# Side-chain changes in a nanobody against a phospholipase A2 domain

The target was a phospholipase A2 domain-containing protein from Eumalacostraca.

Target sequence: MGTKWCGTGNAAENPSDLGPLKNLDACCRDHDLCPDDLEPGQSRHNITNDTPFTMSHCDCNEAFRACLKAEGSGAAKEVGIAFFSTGLFQCYRLAPPTHACTKWAGMLTQACQEYKFGTSGELRWQVFDMAAFE

Starting nanobody, numbered sequentially along the chain: EVQLVESGGGLVQTGGSLRLSCTASGSISRFYAMGWYRQVPGTQYELVAGIFSDGTTNYEDSVKGRFTISRDNAKNTLYLQMNSLKPEDTGMYYCAGFDPDEFTISWGQGTQVTVSS

Folding the sequences together gives this model.
């Protein structure tokens, strides 16, 4: 794939070690270095990551989306689709309690695209599906 | 890397059955998730049925109870058994698999399913 940081784990020897697709690989590296994540089976904030993949804070995922869109290549689009549009990956953040999901989509499984939030509750840590890449 | 080839499509009358096969050039155990997708030309692909490495399945609501997805790791083949076919099931059917280690989605070339009234 021409990258060292995209995919589970990484093949890089250090943070400056990038594959031939340097701008795309830098996006993946920055996401992989997200300081706020849950490994499979790990719990924090009364959230357990029940998935086989690292679950990152939603801010890291949105930074990743922006990085891939700015990079703009076909390879970056493929990574974006795999990460955001398959329905496989989730994120967590502090937010008002969710009331309902108003739109569903996903290539491999359905994932909530748009949430309605409660208006009177305190903030709480919650797991979210991610909107499609496009 | 891994090539996927669909077969088993064709023309069938309403109420009929078809069995689609998706044969891989390598081990399908590398895919965390595989699925069957269909497309009417000019529209988005829609997931018809999916299967995960742990055997868990999901189905589009309109095909539940009529379609069954399965995989045979020994034959490196994914199947879609389609029963009680309806004209709205007409479309190009694609097989796909997600490889988390490569972070890639492999797609087949598609097989046409046409359900006549």
């Amino acid at each position: 794939m021409g990258t060292k940081w995209c995919g589970t784990g990484n093949a890089a020897e250090n943070p400056s070690d990038l594959g031939p697709l340097k701008n795309l690989d830098a996006c993946c590296r920055d996401h992989d270095l997200c300081p706020d994540d849950l490994e499979p089976g790990q719990s924090r904030h009364n959230i357990t990551n029940d998935t086989p993949f690292t679950m990152s804070h939603c801010d890291c995922n949105e930074a990743f989306r922006a990085c891939l869109k700015a990079e703009g290549s076909g390879a970056a689009k493929e990574v974006g689709i795999a990460f955001f549009s398959t329905g496989l990956f989730q994120c967590y953040r502090l937010a008002p309690p969710t009331h309902a999901c108003t739109k569903w989509a996903g290539m491999l499984t359905q994932a909530c695209q748009e949430y309605k939030f409660g208006t009177s509750g305190e903030l709480r840590w919650q797991v979210f599906d991610m909107a499609a890449f496009e | 890397e891994v090539q996927l080839v669909e077969s088993g499509g064709g023309l069938v009358q309403t109420g009929g059955s078809l069995r689609l096969s998706c044969t891989a050039s390598g081990s399908i155990s590398r895919f965390y998730a595989m699925g069957w997708y269909r497309q009417v030309p000019g529209t988005q692909y829609e997931l018809v049925a999916g299967i995960f490495s742990d055997g868990t399945t999901n189905y589009e609501d309109s095909v539940k109870g009529r379609f069954t997805i399965s995989r045979d790791n020994a034959k490196n083949t994914l199947y879609l058994q389609m029963n009680s076919l309806k004209p709205e099931d007409t479309g190009m059917y694609y097989c796909a698999g997600f490889d988390p280690d490569e972070f890639t989605i492999s797609w087949g070339q598609g097989t046409q399913v046409t359900v006549s009234s």

Every structure and every effect on binding described here came from computation, not experiment.

## Step 1. F103H

With F103H in place, predicted binding was weaker than for the starting design. Phe103, in the binder's CDR3, had nestled among target Gly7, Val79, Ala82, Phe83 and Phe89. The variant could not be placed reliably, but a smaller, more polar ring plausibly suited this hydrophobic pocket less well.

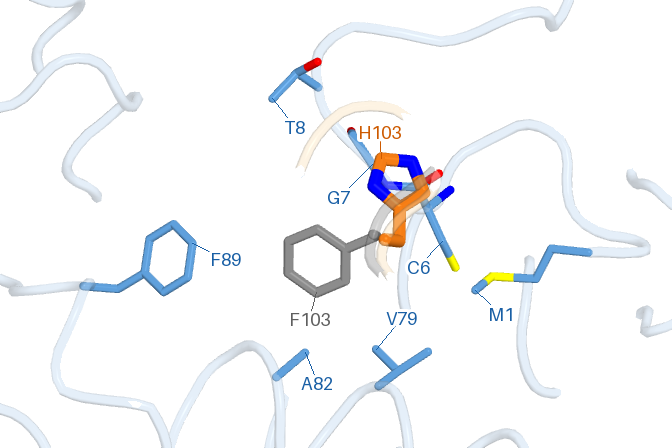
F103H overlaid on the earlier pose near target Gly7, Val79, Ala82 and Phe89, with the old side chain gray, the new one orange and target residues blue. Only one of the repeated predictions is pictured each time, with dashes for its possible hydrogen bonds; some don't hold up in repeat predictions, and the text doesn't count them.

## Step 2. E102D

For E102D, the prediction was worse binding. Glu102 in CDR3 had only grazed target Met1, and aspartate kept its charge on a shorter side chain. No dependable pose emerged, and so marginal a contact did not explain the loss.

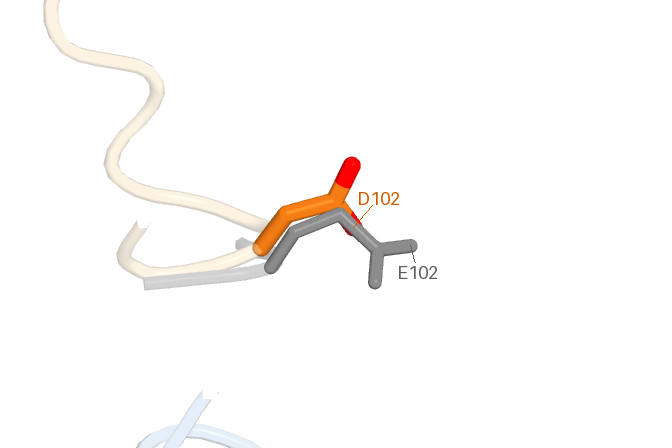
E102D, with no target residue near enough to be drawn.

## Step 3. Y32F, F52W and F98V

For this binder, Y32F, F52W and F98V together hindered predicted binding. The original rings had surrounded target Leu88. Tyr32 in CDR1 also met target Pro52 and Phe53, Phe52 in CDR2 met Thr109, and Phe98 in CDR3 met Phe89 and Leu108. Reshaping this aromatic cluster may have spoiled its fit, although the new pose was uncertain and no single change could be blamed.

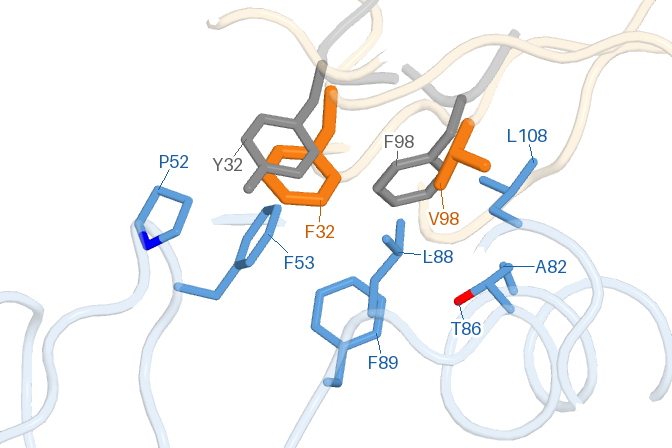
F98V and Y32F with target Pro52, Phe53, Leu88, Phe89 and Leu108.

## Step 4. F52L, N58D and I105A

Once changed by F52L, N58D and I105A, the binder was expected to bind less strongly. In CDR2, Phe52 had rested against target Leu88 and Thr109, and Asn58 had hydrogen-bonded to Thr109. Ile105 in CDR3 had covered target Ala82, Thr86 and Met107. Alanine probably left that patch underfilled, though there was no trustworthy pose to confirm it.

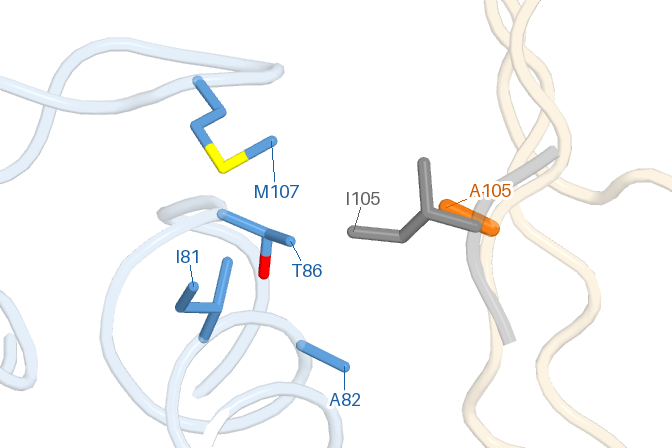
I105A overlaid on the earlier pose beside target Ile81, Ala82, Thr86 and Met107.

## Step 5. Y32R, F52L and N58D

Under Y32R, F52L and N58D, predicted binding moved downward. The changes put a charge where Tyr32 had met the nonpolar target residues Pro52, Phe53 and Leu88, removed the CDR2 ring beside Leu88, and altered the hydrogen-bond partner of Thr109. Burying a charge is usually costly, but the variant's placement was too uncertain to establish a cause.

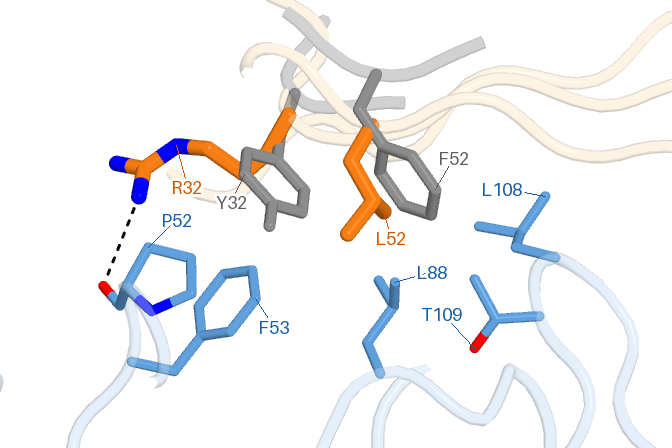
Y32R and F52L with target Pro52, Phe53, Leu88, Leu108 and Thr109.

## Step 6. F52K, N58T and E102D

In this binder, F52K, N58T and E102D boosted predicted binding, and the variant replaced the starting design as the running best. Lys52 only brushed target Leu88 and Thr109, where phenylalanine had packed. Thr58 lacked the hydrogen bond to Thr109, and Asp102 had no lasting target contact.

The gains appeared elsewhere: Ala33 in CDR1 now lay against target Leu88 and Leu108, and binder Phe98 reached Ala82. Removing the rigid CDR2 ring may have let these neighbours settle closer, but that change was not isolated. Notably, E102D, unfavorable alone, was carried forward in this combination.

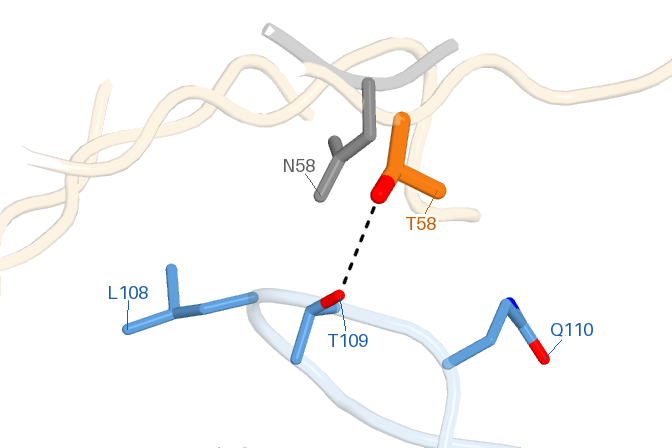
N58T beside target Leu108, Thr109 and Gln110.

## Step 7. Y32F, A33P and F98Y

With Y32F, A33P and F98Y in place, modelled binding was far weaker than for the running best, and no reliable pose was found. All the replaced residues had touched target Leu88, with Ala33 and Phe98 also meeting Leu108. Proline may have strained the CDR1 backbone, or the hydroxyl added at position 98 may have lacked a partner near target Ala82 and Phe89.

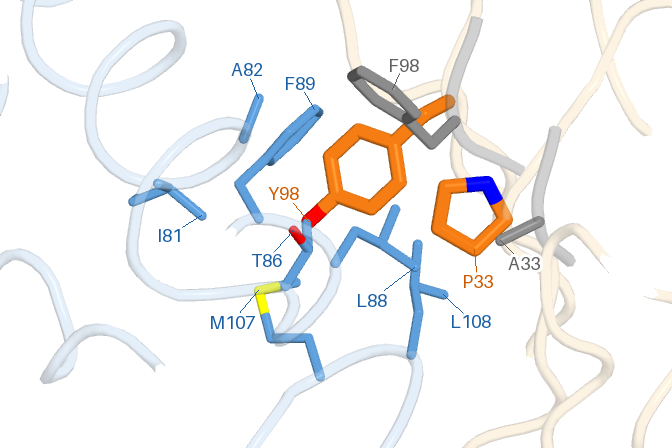
F98Y and A33P overlaid on the earlier pose near target Ala82, Leu88, Phe89 and Leu108.

## Step 8. T58S, T104R and I105L

For T58S, T104R and I105L, the prediction was much better binding, and all three entered the running best. Ser58 hydrogen-bonded to target Thr109, which threonine had only skimmed. Leu105 kept isoleucine's contacts with target Ala82 and Met107 and added Thr86. In CDR3, Thr104 had grazed target Met1, whereas Arg104 found no stable partner.

Framework Tyr37 lost its hydrogen bond to the backbone of target Met107. The new packing and the serine's bond plausibly outweighed that loss.

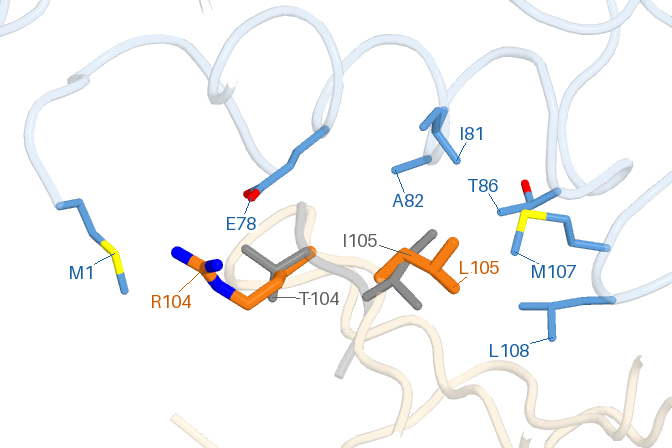
I105L and T104R with target Glu78, Ile81, Ala82, Thr86 and Met107.

## Step 9. Y32S, F103S and L105F

For this binder, Y32S, F103S and L105F severely hindered predicted binding. The serines removed the rings that had covered target Pro52, Phe53 and Leu88 and filled the pocket by Val79 and Phe83. Phenylalanine added bulk where Leu105 had fitted against target Ala82, Thr86 and Met107. With the pose unresolved, lost packing and crowding both remained possible causes.

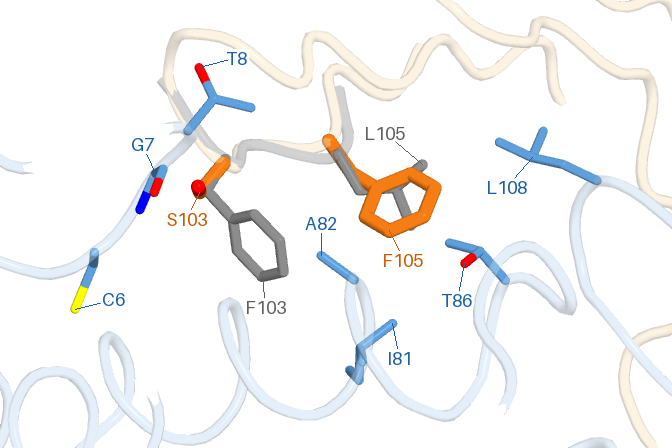
L105F and F103S overlaid on the earlier pose near target Gly7, Ile81, Ala82 and Thr86.

## Step 10. F103Y

Once changed by F103Y, the binder was expected to bind far less strongly. The only addition was a hydroxyl on the ring that had sat among target Gly7, Val79, Ala82, Phe83 and Phe89. The tyrosine's position could not be trusted, but the result suggested a pocket with little tolerance for extra length or polarity.

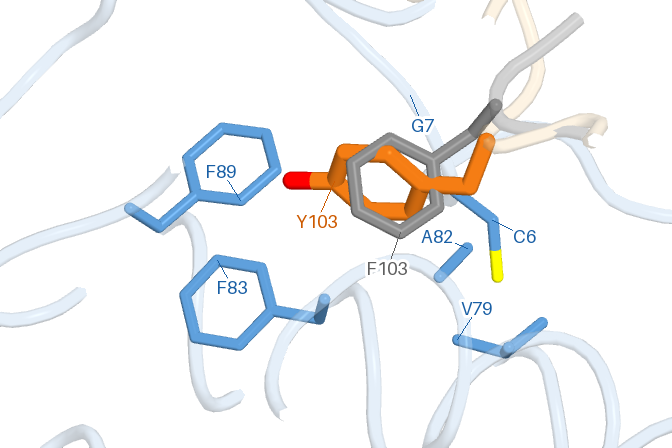
F103Y among target Cys6, Gly7, Val79, Ala82, Phe83 and Phe89.

## Step 11. A33F, S58D and L105A

Under A33F, S58D and L105A, computed binding moved downward. Phe33 still met target Leu88 and Leu108, but Asp58 lost serine's hydrogen bond to Thr109. Ala105 touched target Leu108 in place of Ala82, Thr86 and Met107.

The whole binder shifted. In its framework, Tyr37 left target Met107 to pack against Leu108 and hydrogen-bond to its backbone, while Leu47 lost Leu108. Adding bulk at one site and removing it at another may have tipped the binder into a poorer fit.

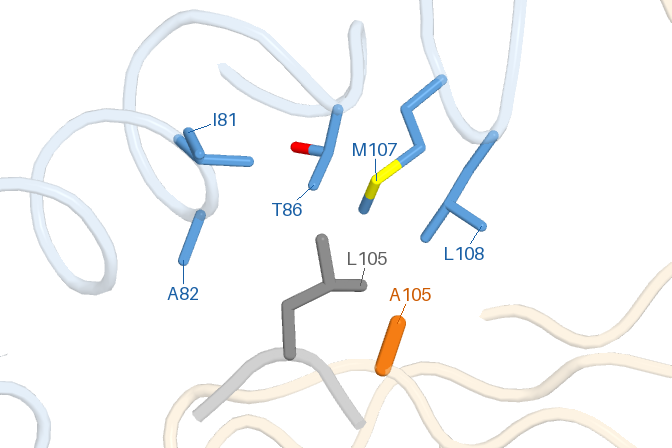
L105A with target Ile81, Ala82, Thr86, Met107 and Leu108.

## Step 12. S58N, R104T and L105I

In this binder, S58N, R104T and L105I, all returns to starting residues, greatly reduced predicted binding. Asn58 made only glancing contact with target Leu108 and Thr109, without serine's hydrogen bond. Neither residue at position 104 engaged the target steadily, and Ile105 met the same Ala82, Thr86 and Met107 as leucine. The lost bond and isoleucine's different branching may have mattered, but the contacts hardly explained so large a drop.

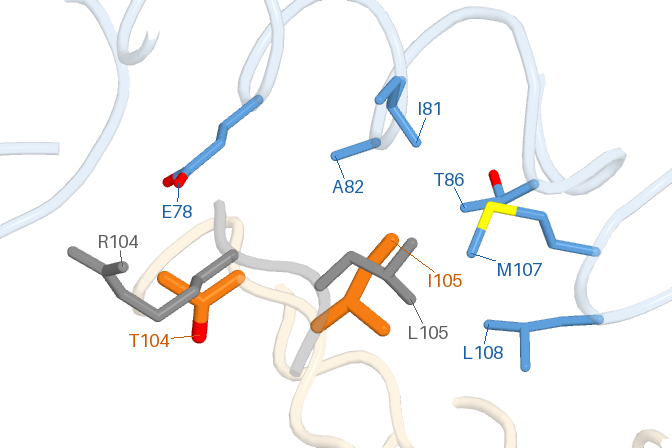
L105I and R104T with target Glu78, Ala82, Thr86 and Met107.

## Step 13. Y32S, D102G and F103Y

With Y32S, D102G and F103Y in place, predicted binding was far weaker than for the running best. Ser32 kept just a faint touch on target Phe53 and lost Pro52 and Leu88. Where Asp102 had at most grazed target Met1, Gly102 formed a main-chain hydrogen bond with Cys6. Tyr103 stayed in the pocket, gaining target Cys6 but losing Ala82. The new bond apparently could not offset the missing CDR1 ring and a tyrosine already unfavorable alone.

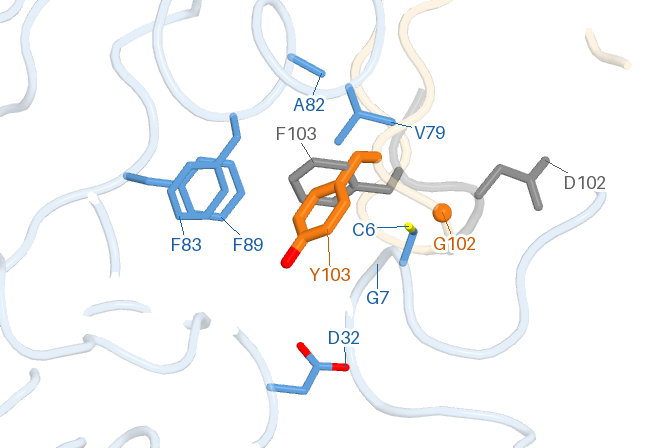
F103Y and D102G with target Cys6, Gly7, Val79, Phe83 and Phe89.

## Step 14. R104T

For R104T alone, the prediction was better binding, and the change joined the running best. Neither arginine nor threonine held a steady target contact, so the contacts offered no explanation. A β-branched residue may have supported the CDR3 conformation between Phe103 and Leu105. The result also suggested that step 8 had gained despite its arginine.

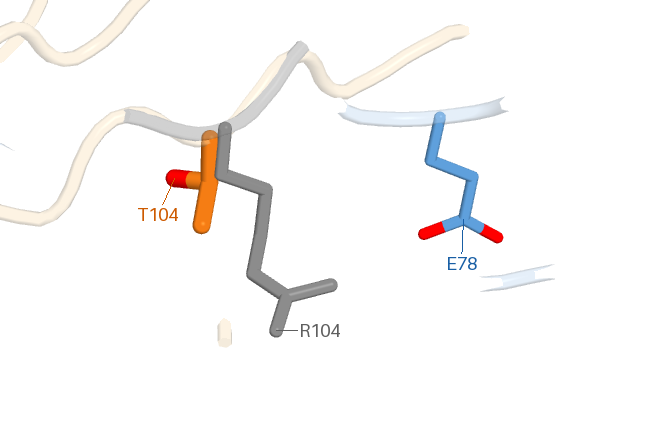
R104T near target Glu78.

## Step 15. Y32W, K52W and L105F

For this binder, Y32W, K52W and L105F strongly hindered modelled binding. Tyr32 had lain against target Pro52, Phe53 and Leu88, Lys52 had just reached Leu88, and Leu105 had fitted among Ile81, Ala82, Thr86 and Met107. Every replacement was bulkier, so crowding was a reasonable inference, though no credible pose was available to show it.

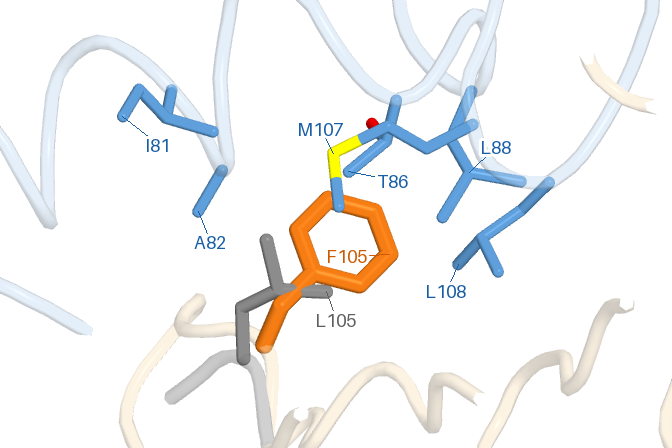
L105F overlaid on the earlier pose beside target Ile81, Ala82, Thr86 and Met107.

## Step 16. F103L

Once changed by F103L, the binder was expected to bind much less strongly, and its placement became uncertain. Leucine kept the site nonpolar but lacked the broad, flat ring that had spanned target Gly7, Val79, Ala82, Phe83 and Phe89. Taken with histidine, serine and tyrosine, it suggested that the pocket needed phenylalanine's size and shape as well as its hydrophobicity.

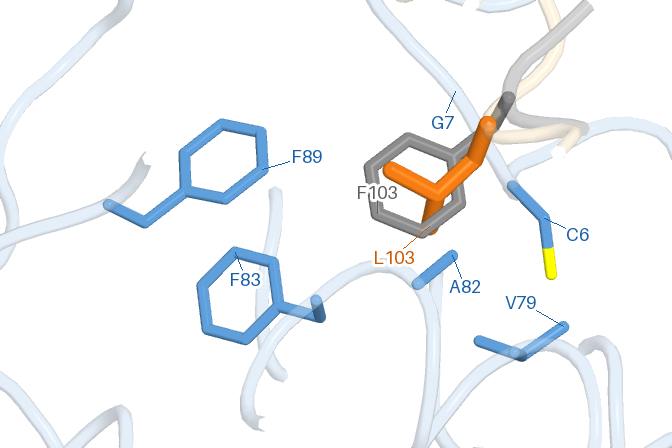
F103L among target Gly7, Val79, Ala82, Phe83 and Phe89.

## Step 17. S58G

Under S58G, predicted binding moved in no clear direction, and the running best kept serine. In that design, Ser58 only lightly touched target Leu108 and Thr109, and glycine made no lasting contact. The serine's hydrogen bond seen in step 8 therefore seemed dispensable, which pointed indirectly to Leu105 as the larger contributor there.

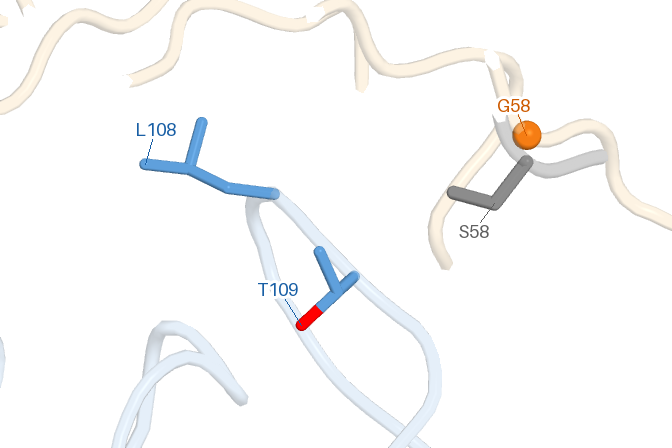
S58G beside target Leu108 and Thr109.

## What the predictions favored

The best design overall came from step 14. It carried F52K, N58S, E102D and I105L, and was predicted to bind far better than the starting design.

Final sequence: EVQLVESGGGLVQTGGSLRLSCTASGSISRFYAMGWYRQVPGTQYELVAGIKSDGTTSYEDSVKGRFTISRDNAKNTLYLQMNSLKPEDTGMYYCAGFDPDDFTLSWGQGTQVTVSS

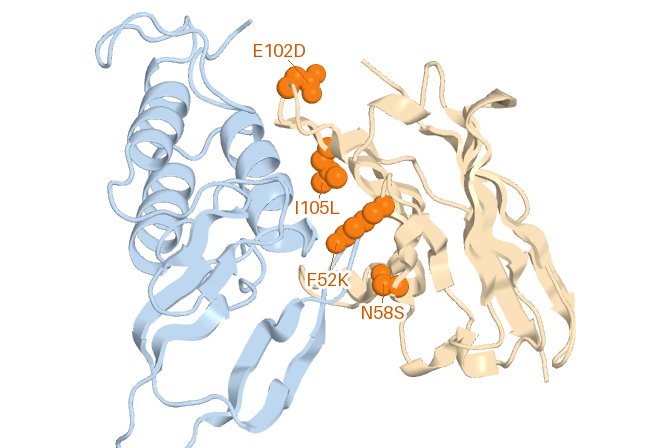
The final complex, with the target pale blue, the binder pale orange and the side chains that differ from the start as orange spheres.

The confidently modelled final interface was largely hydrophobic. In CDR3, the predictions favored phenylalanine at 103 for the target pocket formed by Gly7, Val79, Ala82, Phe83 and Phe89. They also favored leucine at 105 against Ile81, Ala82, Thr86 and Met107, although that position was never changed alone. Around target Leu88, the best designs kept aromatic Tyr32 and Phe98 and a small Ala33.

Binder Pro100 added packing against target Phe53 and a backbone hydrogen bond to Thr8. Framework Tyr37, Gln44, Tyr45 and Leu47, never varied, held the target stretch from Ala105 to Gln110, with Tyr45 and Leu47 making main-chain hydrogen bonds to Gly106. At the margins, binder position 52 needed no ring, 58 accepted serine or glycine, and 104 did better with threonine than arginine.

The clearest thing to avoid was replacing Phe103. The predictions also disfavored combinations that altered Tyr32, Ala33 or Phe98, or put alanine or phenylalanine at 105. Overall, they favored nonpolar side chains closely matched in size and shape to the target's surface.